The target is a putative restriction endonuclease domain-containing protein from Chondromyces apiculatus DSM 436, and the sequence used may be just one domain of it. The site combines a helical segment, the loop leading into it and a neighboring set of strands. The binder is a nanobody, numbered sequentially along its chain rather than by an antibody scheme.

Target sequence: MGDPAKKRATYADLEAVPEHLVAELSAGVGHTFPRPASPQCRAAGRLCMTVGPPFDMGSGGPGGWHIYVEPELHLGEDVLVPDLAGWRRERGPQMPRAPFFTLPPDWVCEFLSRSMVAEDFYRKVSVYEAAGVTWLWYIEPTMQALDVYHLGPQKRWTLQMRIQDVTTVRAPPFDAVALDLTALWEGLADEAPGGG

Starting nanobody: QVQLQESGGGLVQAGGSLRLSCAASAANLDDSFNGWYRQAPGKERAAAAAATRFGSTFAADSVKGRFTISRDNAKNTVYLQMNSLKPEDTAVYYCAALDLNGDIRRYWGQGTQVTVSS

The predicted pose of the binder on its target:
């Protein structure tokens, strides 16, 4: 029990949120966001089209993953919706029977806009840490920047790679293929500057 | 190791303004998220405003339009401009940095009191 004037939020409270909003729950507090119709949404789609074929579908790469867009994750009592997430096939079922996942992903990707309040980003990475997510990508699309973090054996996020203004990269956990990020960055050049 | 030093707090009349400063030492602002948090008596510490290492800024709904975070990378200083202050803004204000270089680590300043009188 946190603040007596505010009872802990539950999943039922998230279900009451209008469908046009994205709702998350962490540390007993509900958070709502507009659905992105922004450069973030386009960038996430482009990244999915870049990572999905070689790693989910085995086309031009080793396969071995299930990649999802905006999966709803139930990690203990927390509910998060990353921009993308991935499971290695040997760990995860193809499609859960519920409209959400309770098995923590092996990889999550967070874009600017949905995680840009510093408290929200720290809170989200702390939830991923506790759940045992092993790879975290943080992307600032308008800066063409990607940070890759690995959760080491001591349960501490460690920066493995930071790139900016690079079109081709072998980025863990997808380093078996040189990923062409040109399409990811190109679509963002058409958006208004400083709009985030 | 990052060290944060706040200044600029004090007593102000409702409707007035204050500018808080947070000098960072041994830090590169390009490598961290920066934020201002506040804790009113009997309440949990909550984010008021934040800036990403890329310069994008956010503010909590309760202060949106009134508080503005900014950074001066040449001075390694983060600012919080607080306008149209209300008694509800009375709190200890903390500067925070979330270092994204190396480990993901959060650092806090010692806090500065802001008191808004009616």

All structures and binding effects here are computed, not measured. Each mutant carries one substitution and is compared with the parent, the best design up to that point.

The first mutant is Ile104Tyr in CDR3, where the isoleucine rests against target Val125, Tyr149 and Trp157. It ranks far worse, and the starting design remains the parent. The complex cannot be placed with confidence, so there are no new contacts to read. A long, rigid phenol may be too bulky for a hydrophobic pocket that suits a branched aliphatic group.

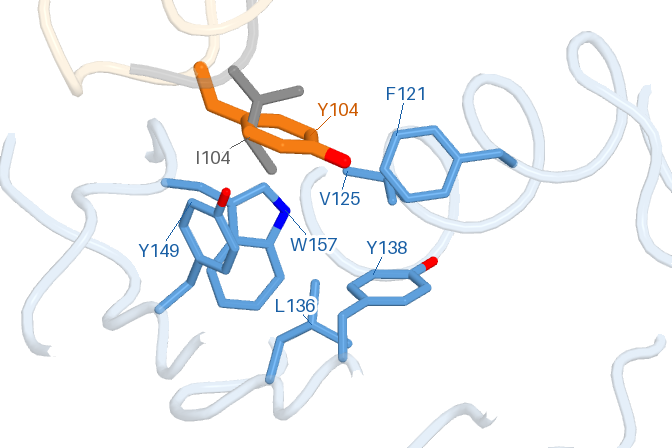
Ile104Tyr near target Val125, Tyr149 and Trp157, with the old side chain gray, the new one orange and target residues blue. Dashes in these pictures mark polar contacts in a single prediction; the text counts only contacts that most of the models share.

Phe33Tyr adds a hydroxyl to a CDR1 ring that lies against target Ala118, Phe121 and Tyr138. Predicted binding is essentially unchanged, and the parent stays. The tyrosine keeps Ala118 and Tyr138 and trades Phe121 for Leu112. Its hydroxyl finds no evident partner, so this looks like an even exchange of packing.

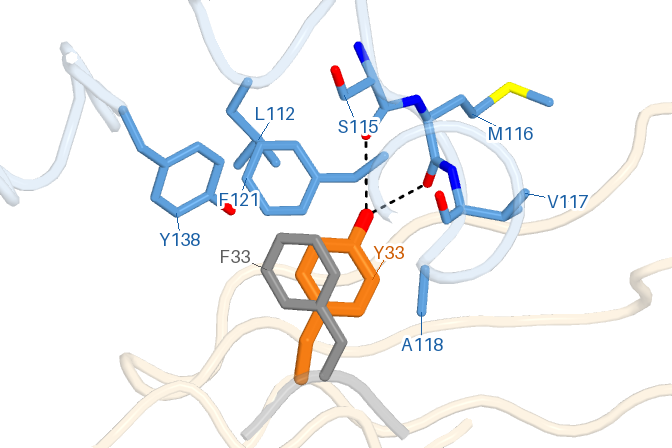
Phe33Tyr among target Leu112, Ala118, Phe121 and Tyr138.

In CDR3, Arg106 forms a salt bridge with target Glu119 and leans on Tyr122. Arg106Asn is computed to be unfavorable and is dropped. Asparagine still touches Tyr122 but loses Glu119. Elsewhere, binder Thr52 gains a hydrogen bond to target Glu140, while binder Phe58 leaves target Val117. A short polar side chain probably covers too little of this helix face.

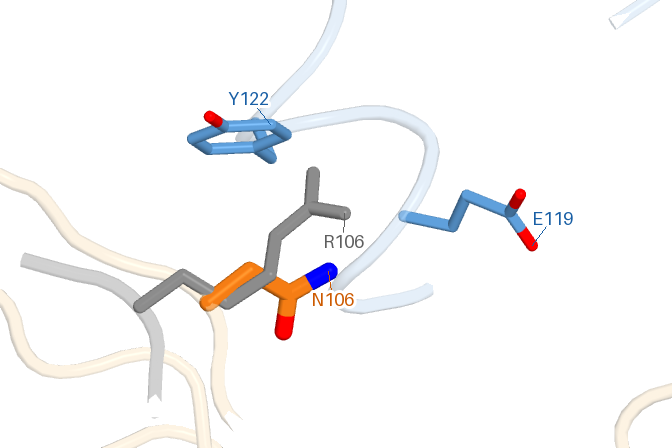
Arg106Asn beside target Glu119 and Tyr122.

Ser56Pro changes a CDR2 residue that only grazes target Glu140. Predicted binding is much weaker, so the serine stays. No reliable binding mode emerges. Since the serine makes so little contact, the likelier cause is that proline's constrained backbone distorts CDR2.

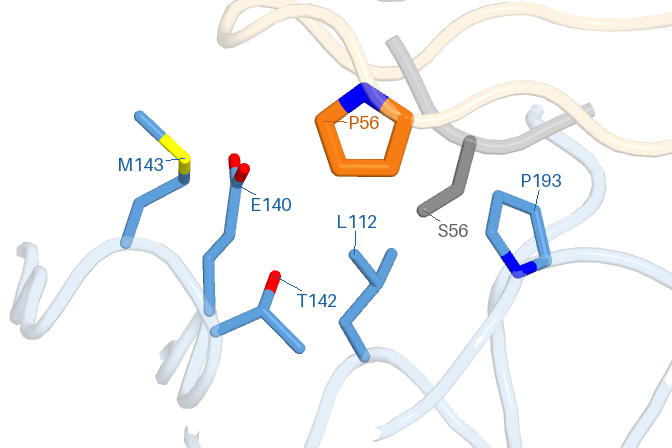
Ser56Pro near target Leu112, Glu140, Thr142 and Met143.

Arg53Ser replaces a CDR2 arginine that pairs with target Asp147 while lying against the like-charged target Arg162. The mutant ranks worse and is set aside. Serine hydrogen-bonds to Arg162 and nearby contacts rearrange, but the salt bridge is gone. That pairing seems to be worth more than relief from the repulsion.

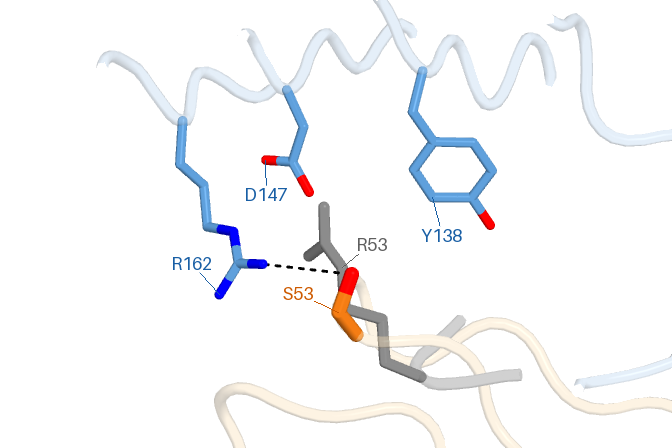
Arg53Ser with target Tyr138, Asp147 and Arg162.

Ser56Ile returns to the serine at the edge of target Glu140. Predicted binding is stronger, and this mutant becomes the parent. Isoleucine packs against target Glu140 and Met143, plausibly burying surface that serine is too small to cover, without proline's backbone restriction.

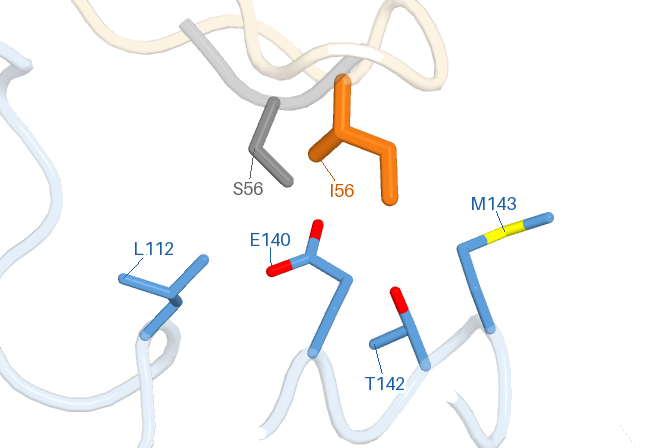
Ser56Ile near target Leu112, Glu140, Thr142 and Met143.

Leu100Asp alters a CDR3 residue whose backbone hydrogen-bonds to target Tyr149 and Arg162. The substitution is predicted to be severely damaging and is discarded. The model gives no trustworthy placement for the nanobody. Although aspartate could in principle keep the backbone bonds, it would bring a charge close to target Phe121 and Tyr138, where shedding water is probably costly.

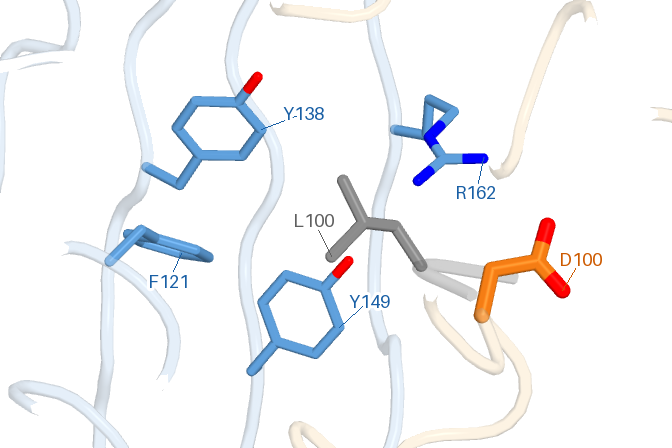
Leu100Asp, with the mutant laid onto the earlier design's pose, near target Phe121, Tyr138, Tyr149 and Arg162.

Arg105Tyr removes a CDR3 positive charge that sits close to target Arg156. It ranks far worse, leaving the parent as it is. The tyrosine makes no lasting contact with the target. The contacts do not explain so large a loss, but removing an apparent repulsion is evidently no guarantee of a predicted gain.

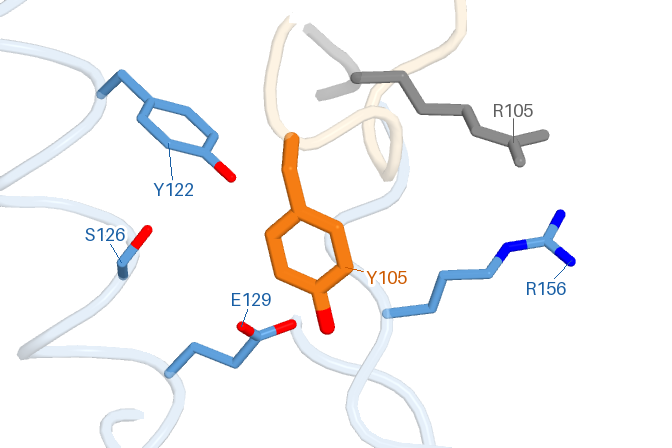
Arg105Tyr near target Tyr122, Ser126, Glu129 and Arg156.

Next door, binder Asp103 forms a salt bridge with target Arg156. With Asp103Gly, predicted binding is weaker, and the aspartate is retained. Glycine makes a main-chain hydrogen bond with target Trp157, and binder Leu100 gains packing on target Phe121 and Tyr149 but loses its backbone bonds to Tyr149 and Arg162. Losing the charge pair and loosening the loop could both contribute.

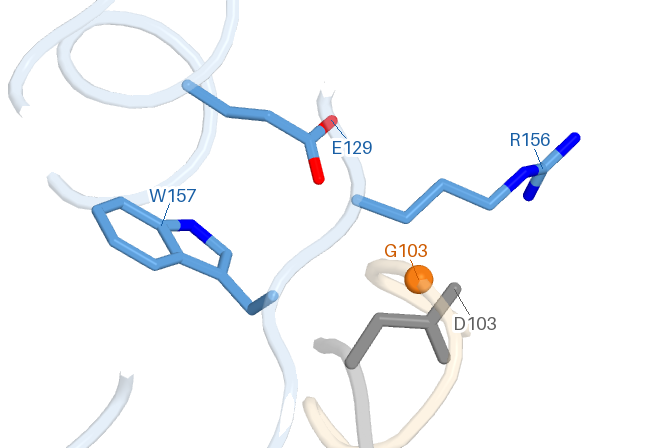
Asp103Gly, with the old binder laid onto the new pose, near target Glu129, Arg156 and Trp157.

Gly102Leu adds a side chain where CDR3 hydrogen-bonds, backbone to backbone, with target Leu159. The change is computed to be unfavorable and is not kept. The bond survives, but the leucine adds no packing of its own. Binder Leu98 and Leu100 gain some, while binder Ile56 slips off target Glu140. The loop may favor a backbone shape that glycine adopts more easily.

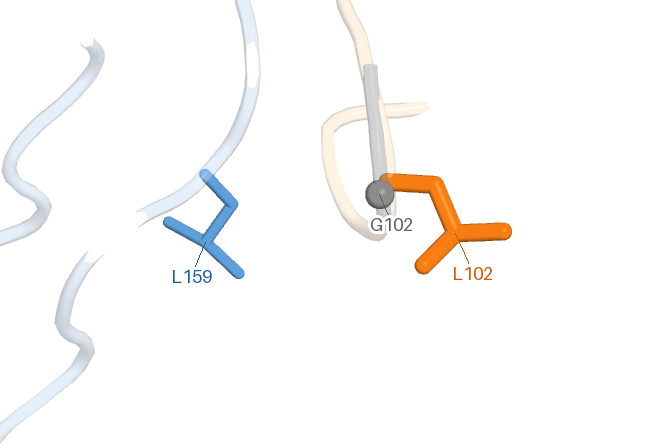
Gly102Leu beside target Leu159.

Arg106Leu revisits the arginine that pairs with target Glu119 and lies on Tyr122. It is predicted to be advantageous and joins Ile56 in the new parent. Leucine packs against both target residues, and framework Arg45 takes over the salt bridge to Glu119. Binder Phe33 also moves from target Phe121 and Tyr138 toward Val117, and binder Leu98 reaches target Ala118. Taken with the asparagine result, this suggests that nonpolar coverage of the helix matters more here than charge.

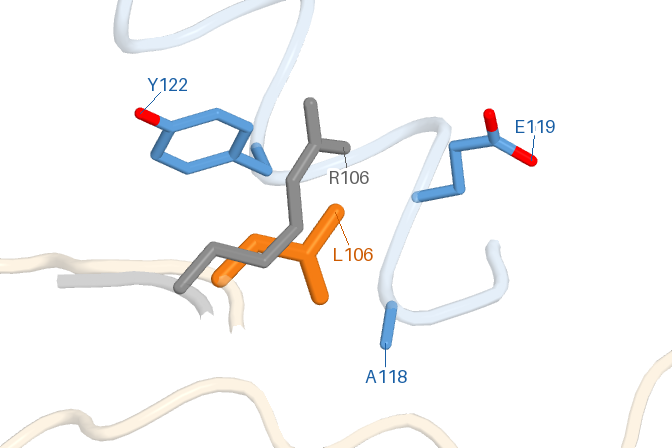
Arg106Leu against target Ala118, Glu119 and Tyr122.

Leu106Lys puts a positive charge in place of the leucine covering target Glu119 and Tyr122. Predicted binding is much weaker, so leucine stays. Lysine pairs with Glu119 but leaves Tyr122, and the nanobody shifts on the target. Framework Glu44 and Arg45 lose their salt bridges to target Lys6 and Glu119, respectively. A charge pair alone apparently cannot replace the packing on Tyr122, which even arginine provides.

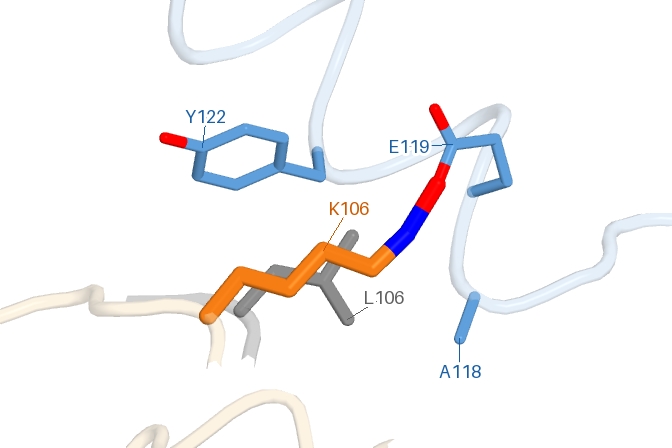
Leu106Lys against target Ala118, Glu119 and Tyr122.

In the current parent, binder Leu100 touches target Tyr138 as well as making its backbone bonds to Tyr149 and Arg162. Leu100Pro ranks far worse and is dropped. The predicted complex is too uncertain to interpret. Proline lacks an amide hydrogen and restricts the main chain, so it may disrupt the bonding geometry. Like aspartate, it also gives up leucine's nonpolar reach.

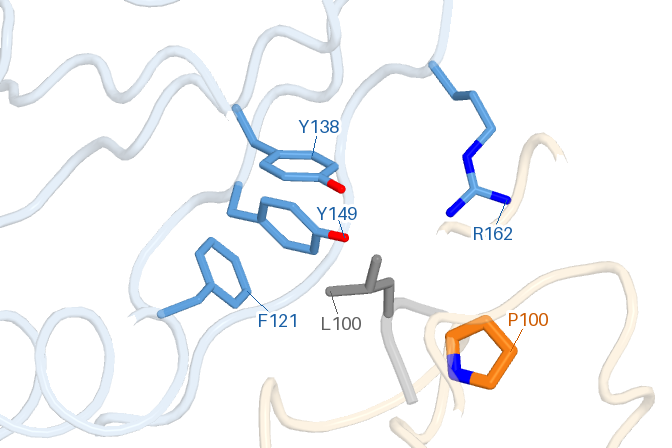
Leu100Pro near target Phe121, Tyr138, Tyr149 and Arg162.

Phe33Asn replaces the CDR1 ring, which now contacts target Leu112, Val117 and Ala118. This mutant ranks better and becomes the parent. Asparagine packs on Val117 and hydrogen-bonds to its backbone and to target Tyr138. Binder Ala50 and Phe58 also close on Val117, and binder Leu100 meets target Phe121, although the bonds from binder Arg45 to target Glu119 and binder Asn101 to target Arg162 disappear. A small amide probably satisfies polar groups that neither aromatic ring engages, while letting its neighbors approach.

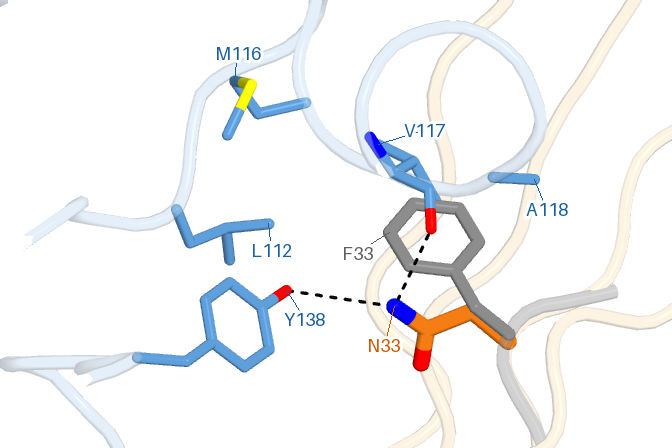
Phe33Asn among target Leu112, Val117, Ala118 and Tyr138.

Asn101Gly trims a CDR3 residue that now only brushes target Leu159 and Arg162. The substitution is predicted to be tolerated, with no clear gain, so the parent is unchanged. Glycine is similarly peripheral, and binder Leu100 picks up contact with target Tyr138. The asparagine side chain seems to contribute little in this setting.

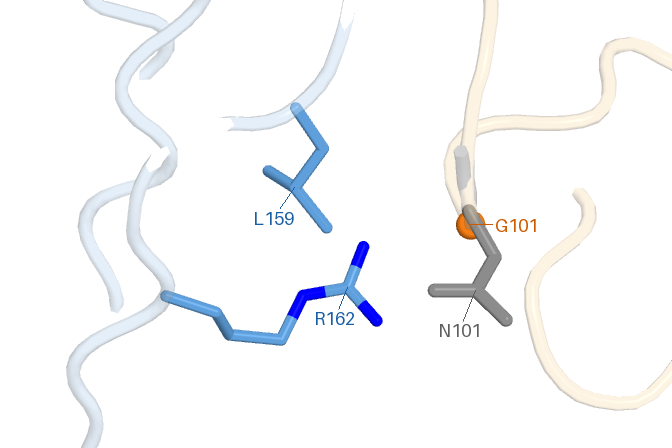
Asn101Gly near target Leu159 and Arg162.

The best design carries Phe33Asn, Ser56Ile and Arg106Leu. It ranks far better than the starting nanobody, and its interface is predicted with confidence.

Final nanobody: QVQLQESGGGLVQAGGSLRLSCAASAANLDDSNNGWYRQAPGKERAAAAAATRFGITFAADSVKGRFTISRDNAKNTVYLQMNSLKPEDTAVYYCAALDLNGDIRLYWGQGTQVTVSS

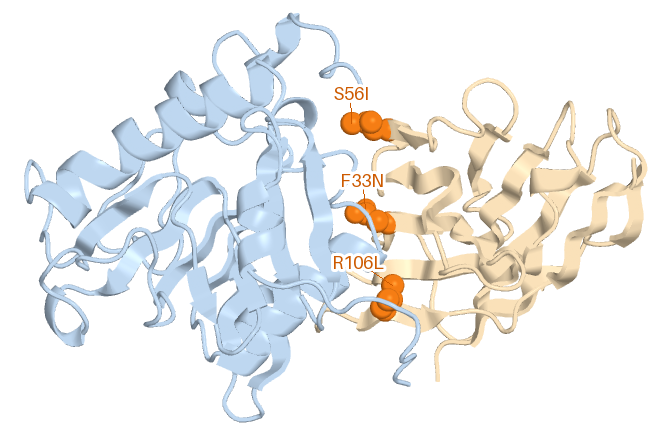
The whole final complex, with the target pale blue, the binder pale orange and side chains that differ from the start as orange spheres.

The predictions favor a binder whose CDR3 lays aliphatic side chains against the target's helix and the adjacent aromatic residues. Binder Ile104 sits among target Phe121, Tyr122, Val125, Tyr149 and Trp157, with Leu100 on Phe121 and Leu106 across Glu119 and Tyr122. Binder Leu98 adds to this patch, though its role is untested. The same loop uses its main chain at positions 100, 102 and 104 to hydrogen-bond to the target's strands, and glycine is preferred to leucine at 102.

Outside CDR3, the models prefer a small amide at binder position 33, bridging target Val117 and Tyr138, and a branched hydrophobe at 56, against target Met143. Binder Phe54 and Phe58 supply further packing, also untested. Among the charged binder residues, the predictions support keeping Arg53, which pairs with target Glu140 and Asp147, and Asp103, which in the final model hydrogen-bonds to target Thr158. They also support Arg105 despite its closeness to target Arg156, while position 101 accepts either asparagine or glycine.

The predictions disfavor proline at binder positions 56 and 100, aspartate at 100, tyrosine at 104 or 105, and asparagine or lysine at 106. They also caution against removing an arginine merely because a like charge is near, or giving up snug packing for a salt bridge.